User: The target is a bacterial MerR family transcriptional regulator: MSVIVKKLYYSISEVCEMTQLKQYVLRYWENEFDILQPSKNRSGNRIYTKEDIENILVIKRLLYDEKYTIEGAKKVLSEEESHATIQTETDTIQLFREIKSDIMSIIKDLK

The starting nanobody is: EVQLVESGGGQVETGGSLRLSCQASGSTDGIFERAWFRQRPGKEREFVATIFDLGGITTYGSSVKGRFTISRDNAKSTVYLQMNSLKPEDTAVYYCYALIVGGESWGQGTQVTVSS

Predicted starting complex, target first:
Amino acid sequence: MSVIVKKLYYSISEVCEMTQLKQYVLRYWENEFDILQPSKNRSGNRIYTKEDIENILVIKRLLYDEKYTIEGAKKVLSEEESHATIQTETDTIQLFREIKSDIMSIIKDLK
Amino acid sequence: EVQLVESGGGQVETGGSLRLSCQASGSTDGIFERAWFRQRPGKEREFVATIFDLGGITTYGSSVKGRFTISRDNAKSTVYLQMNSLKPEDTAVYYCYALIVGGESWGQGTQVTVSS
């Protein structure tokens, strides 16, 4: 009988299969792109979080679908980092509004 | 496994607007991104817009940037594509897409036709 456990970390092989990228491409992108800095486990092997995978997918969209050069993509991500700071503050405010709304709904349901 | 159902396609005049919807059902816990692709007549399927699950970051294809907006309603498990300033070149079958743990999932597509 198996137990389903939420997966928090992914190996480089799993990421490559999911993203359809070769390992050497991911290693190269880690050197080129500041946003892609996966952690390593106790054995020194790279481990990827959901955030790391989503950053890889952003890079893939820029290079493969929008046809940016590496340098062009770096420029876009640097500019988006400035906008992402503003966007992150906006998302944080929206998250607090969602939490407040959820709490108010729970209180309203209690008697 | 995730199932995607598009709606909102149709015919509209040049300069008009449409809003596409894509509702996800099934095992939606493992979604990394949801996106729209389109296939114009005789062309390969091409990227339109994406929204990533964490933080809601969006990216757009160059031909639609500034005119199309992707958004989501997590309570309804739905992603939207607001298409403004439509051109005849936007005529295509629009497909909803999701990347989940274990692979890709695609909708059946919805036709958008932009007349002169």

Where do they meet?

Model: Mainly along a target helix from Lys50 to Glu66, with Tyr10 and Met18 nearby. It offers hydrophobic side chains, including Leu57 and Val58, among charged ones such as Lys50, Glu54 and Arg61. All structures and binding outcomes here are computed, not measured. Numbering runs sequentially along each chain, with no antibody scheme.

User: The binder's Glu33, in CDR1, forms a salt bridge with target Arg61. Judge E33A: does predicted binding drop?

Model: Yes, it is predicted to drop sharply. The candidate has no reliable pose, but alanine cannot pair with arginine, so the bridge is probably an anchor. The starting design remains the template, the best so far.

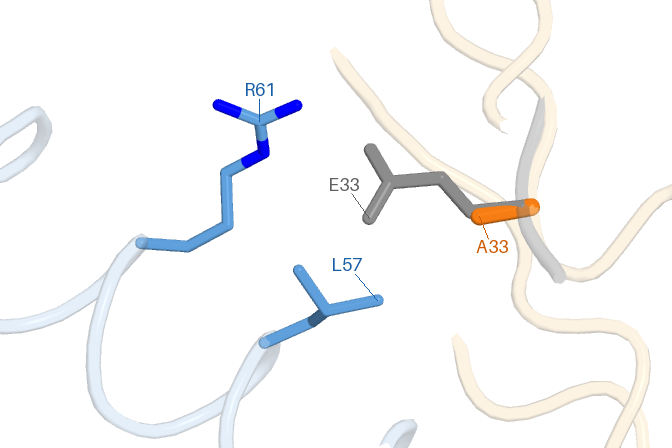
E33A near target Leu57 and Arg61, with the old side chain gray, the new one orange and target residues blue. Dashes in these pictures mark polar contacts in a single prediction; the text follows the consensus of the predictions, so the two can differ.

User: Val101, in CDR3, grazes target Tyr10. Will the target be bound less tightly after V101W?

Model: No, about equally tightly, by prediction. Tryptophan reaches target Lys7, Tyr10, Glu14 and Met18, yet the extra contact apparently adds little. Valine stays.

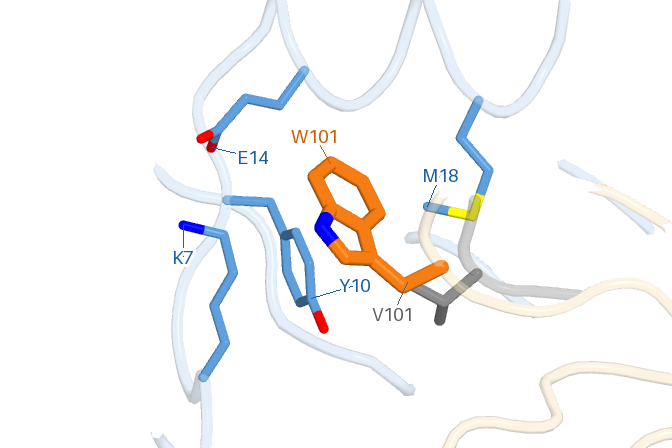
V101W with target Lys7, Tyr10, Glu14 and Met18.

User: Tyr97, also in CDR3, only brushes target Arg61. Which way, if any, does Y97N move binding?

Model: Downward: predicted binding deteriorates, and no dependable pose emerges. So faint a contact hardly explains this, though the ring may support the binder's own structure.

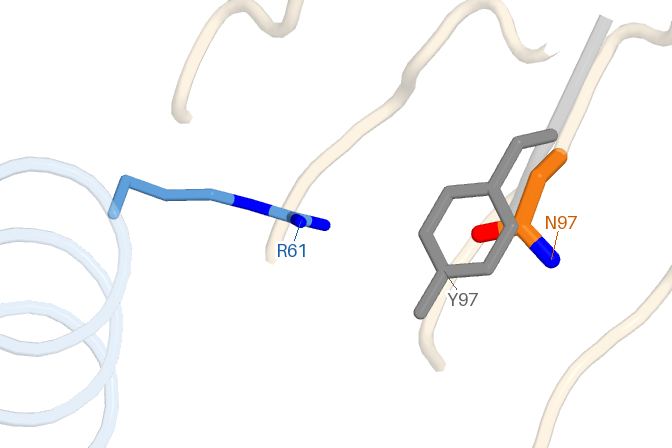
Y97N beside target Arg61.

User: Asp53, in CDR2, forms a salt bridge with target Lys50 but lies near the like-charged Glu54. Is the D53T candidate stronger or weaker than the template?

Model: Weaker, as modelled, with its placement uncertain. Losing the attraction to Lys50 probably costs more than easing the repulsion gains.

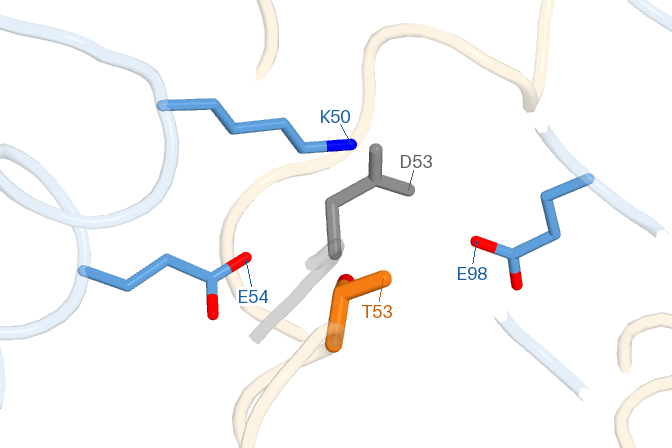
D53T near target Lys50 and Glu54.

User: Phe32, in CDR1, nestles among target Tyr10, Met18, Lys50, Ile53 and Glu54. Does binding drop with F32L?

Model: Yes, predicted binding drops. The new contacts are uncertain, but leucine probably fills this pocket less completely than the broad aromatic ring.

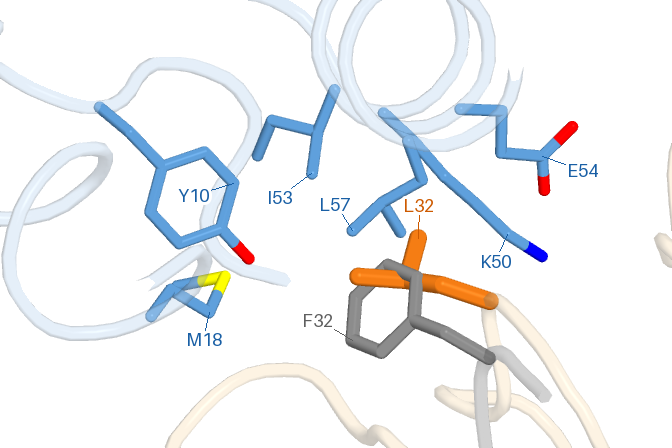
F32L among target Tyr10, Met18, Lys50, Ile53, Glu54 and Leu57.

User: Phe52, in CDR2, rests on target Leu57 and Val58. Will F52L loosen the hold?

Model: No, the computed hold is about the same. Leucine touches target Glu54 and Val58, while binder Glu33 picks up target Leu57. A ring seems dispensable here, but the template is unchanged.

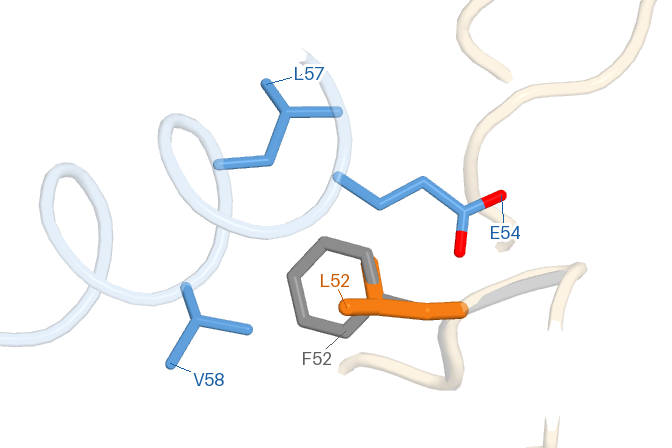
F52L against target Glu54, Leu57 and Val58.

User: Which direction does binding take if F52H replaces that same ring?

Model: Downward in the prediction, with no convincing pose. The more polar histidine probably suits the target's hydrophobic Leu57 and Val58 poorly.

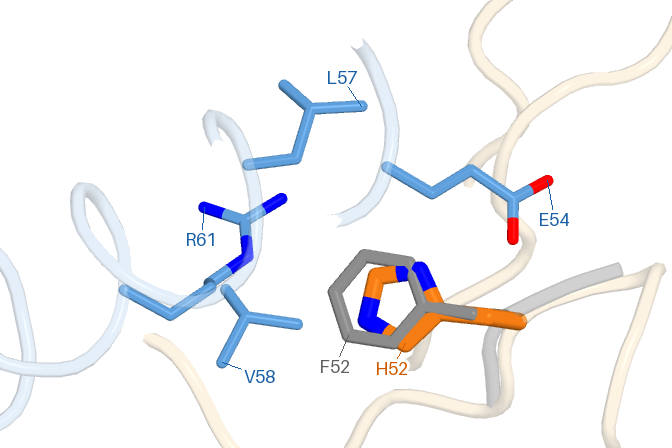
F52H near target Glu54, Leu57, Val58 and Arg61.

User: And F52M, on the same patch: a stronger binder or a weaker one?

Model: A stronger predicted binder, and the new template. Methionine lies against target Glu54, Leu57 and Val58. Binder Gly55 and Ser62 gain backbone hydrogen bonds to target Glu54 and Glu66, respectively. Binder Ile57 meets target Val58, while binder Leu54 stops packing against Glu54. A flexible hydrophobic chain may let CDR2 settle better on the helix.

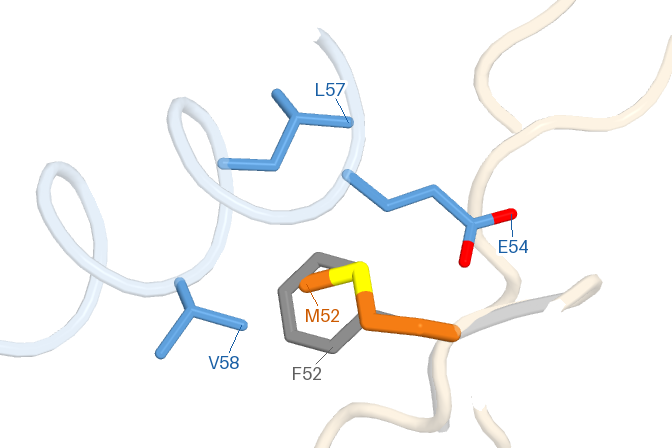
F52M against target Glu54, Leu57 and Val58.

User: Binder Val101 now skims target Tyr10 and Met18. Judge V101T: does binding drop?

Model: No, it is predicted to hold steady. Threonine skims the same residues, probably too lightly for its hydroxyl to matter. The mutation is not kept.

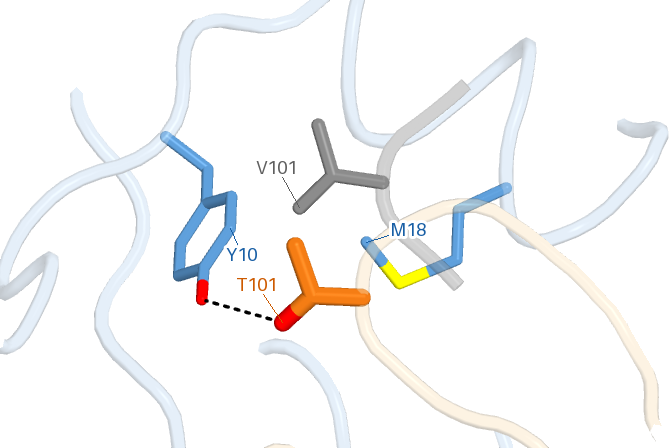
V101T beside target Tyr10 and Met18.

User: Thr59, in CDR2, touches target Leu62. Will the target be held less tightly after T59L?

Model: No, more tightly, as modelled. Leucine spans target Val58, Arg61 and Leu62, although binder Ile57 loses contact with Val58. The larger nonpolar side chain probably buries more of the helix. T59L joins F52M in the template.

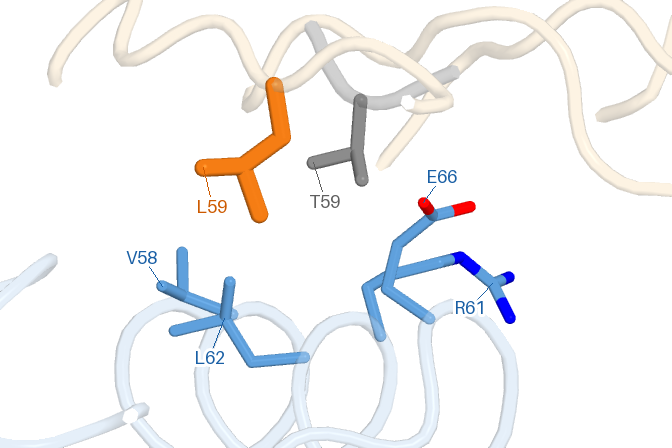
T59L with target Val58, Arg61, Leu62 and Glu66.

User: Back at binder Tyr97, with its faint contact to target Arg61, which way does Y97R send binding?

Model: Steeply downward, by prediction. Binder Ile57 regains target Val58, but the new arginine puts a positive charge near Arg61. Repulsion probably compounds the loss of tyrosine, which would explain why it fares worse than asparagine did.

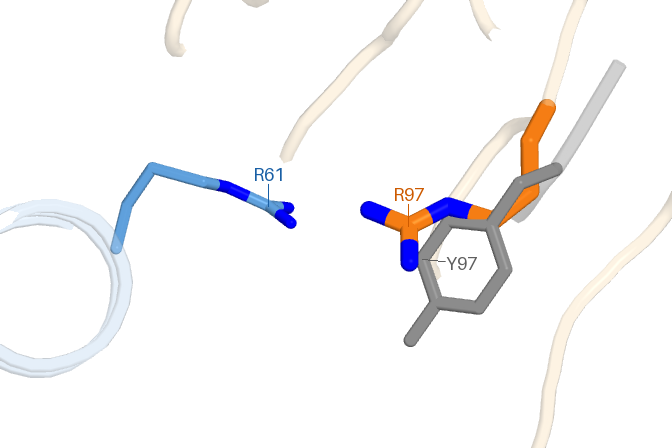
Y97R beside target Arg61.

User: Leu99, in CDR3, leans on target Met18 and Leu57. Is the L99K candidate stronger or weaker?

Model: Neither; its predicted binding is equivalent. Lysine still touches Leu57 and hydrogen-bonds to the Met18 backbone, so its long stem may stand in for leucine. Binder Ile57 gains target Val58, and binder Val101 loses target Tyr10. The template keeps leucine.

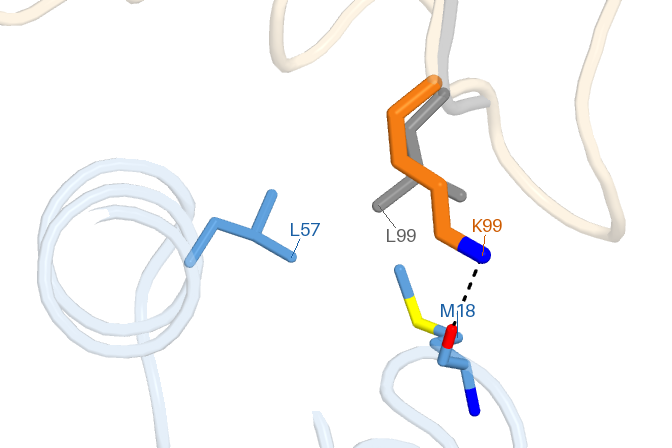
L99K against target Met18 and Leu57.

User: In this template, Val101 sits against target Tyr10. Does V101T lower binding here?

Model: No, computed binding holds steady. The pose shifts, and threonine just grazes target Tyr10 and Met18. The position again looks peripheral, and valine stays.

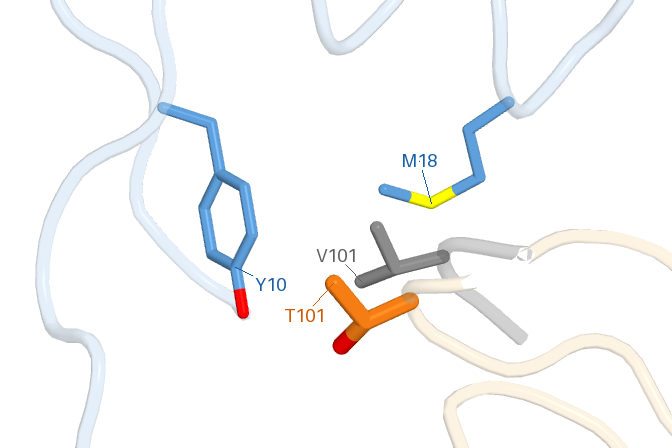
V101T near target Tyr10 and Met18.

User: Binder Phe32 occupies the pocket lined by target Tyr10, Met18, Lys50, Ile53 and Glu54. Will binding be less tight after F32D?

Model: Yes, far less tight in the prediction, with no trustworthy pose. Aspartate removes the ring and would bring a negative charge into a largely nonpolar pocket beside Glu54, probably a harsher mismatch than leucine.

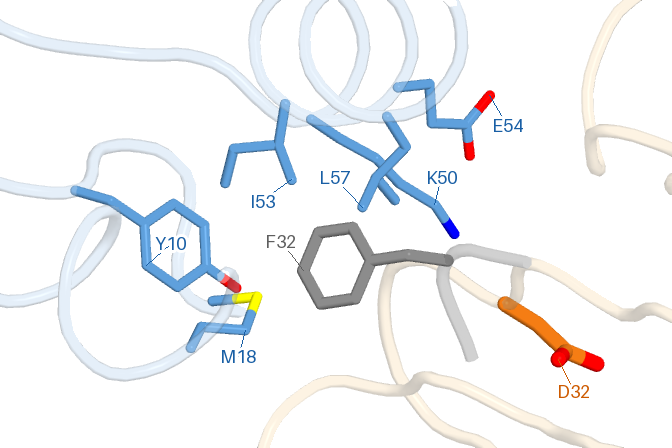
F32D among target Tyr10, Met18, Lys50, Ile53, Glu54 and Leu57.

User: Binder Met52 covers target Glu54, Leu57 and Val58. With T59L in place, which way does the reversal M52F move binding?

Model: Downward: modelled binding deteriorates. Phenylalanine touches the same residues, but the pose shifts. Binder Leu54 regains its packing against target Glu54, while binder Gly55 loses its backbone hydrogen bond there. Methionine stays, and its advantage may lie in how it seats the loop.

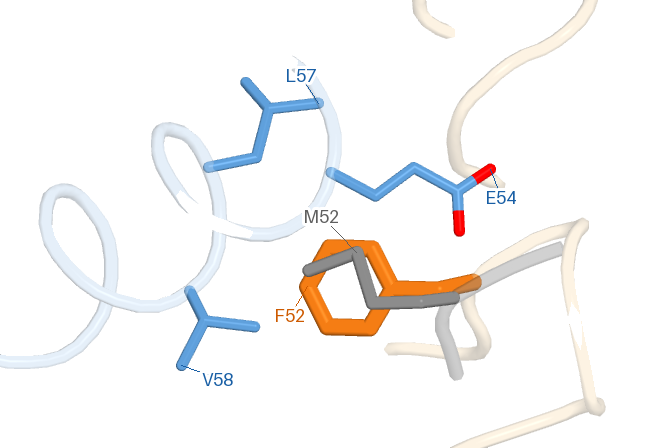
M52F against target Glu54, Leu57 and Val58.

User: Gly55, in CDR2, hydrogen-bonds to target Glu54 through its backbone. Does G55S make a stronger binder or a weaker one?

Model: A stronger one, by prediction, and it becomes the template. Serine keeps the backbone bond and adds a side-chain hydrogen bond to Glu54, while binder Ile57 returns to target Val58. The small hydroxyl probably helps by giving the carboxylate another partner without crowding it.

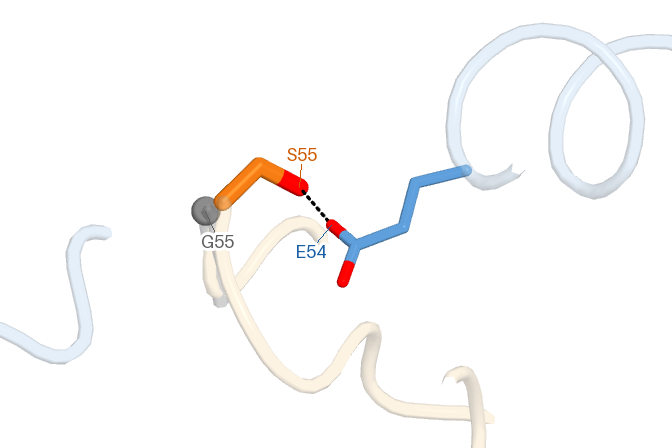
G55S beside target Glu54.

User: Which design comes out best overall?

Model: The F52M/G55S/T59L candidate, which has a confidently modelled interface and is predicted to bind far better than the start.

Its sequence is: EVQLVESGGGQVETGGSLRLSCQASGSTDGIFERAWFRQRPGKEREFVATIMDLSGITLYGSSVKGRFTISRDNAKSTVYLQMNSLKPEDTAVYYCYALIVGGESWGQGTQVTVSS

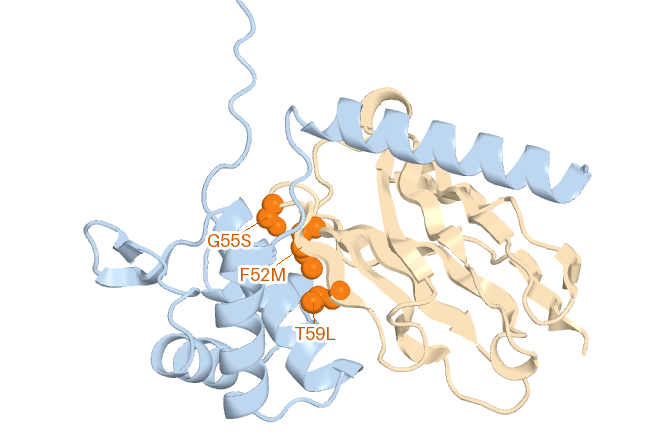
The whole final complex, with the target pale blue, the binder pale orange and the F52M/G55S/T59L side chains as orange spheres.

User: What does this target want from a binder?

Model: The predictions favor an aromatic Phe32 in the pocket by target Tyr10, Met18 and Ile53, with acidic Glu33 and Asp53 facing target Arg61 and Lys50. The binder's framework residues Phe37 and Phe47 also lie against Arg61, though neither is varied here.

In CDR2, they favor flexible, hydrophobic methionine at 52 over target Leu57 and Val58, serine at 55 as a hydrogen-bond donor to target Glu54, and leucine at 59 across target Val58, Arg61 and Leu62. In CDR3, they favor keeping Tyr97, while positions 99 and 101 tolerate the mutations tried without gaining from them.

They disfavor removing either salt-bridging acid, shrinking or charging binder position 32, placing histidine at 52, and replacing Tyr97, especially with a positive charge beside target Arg61.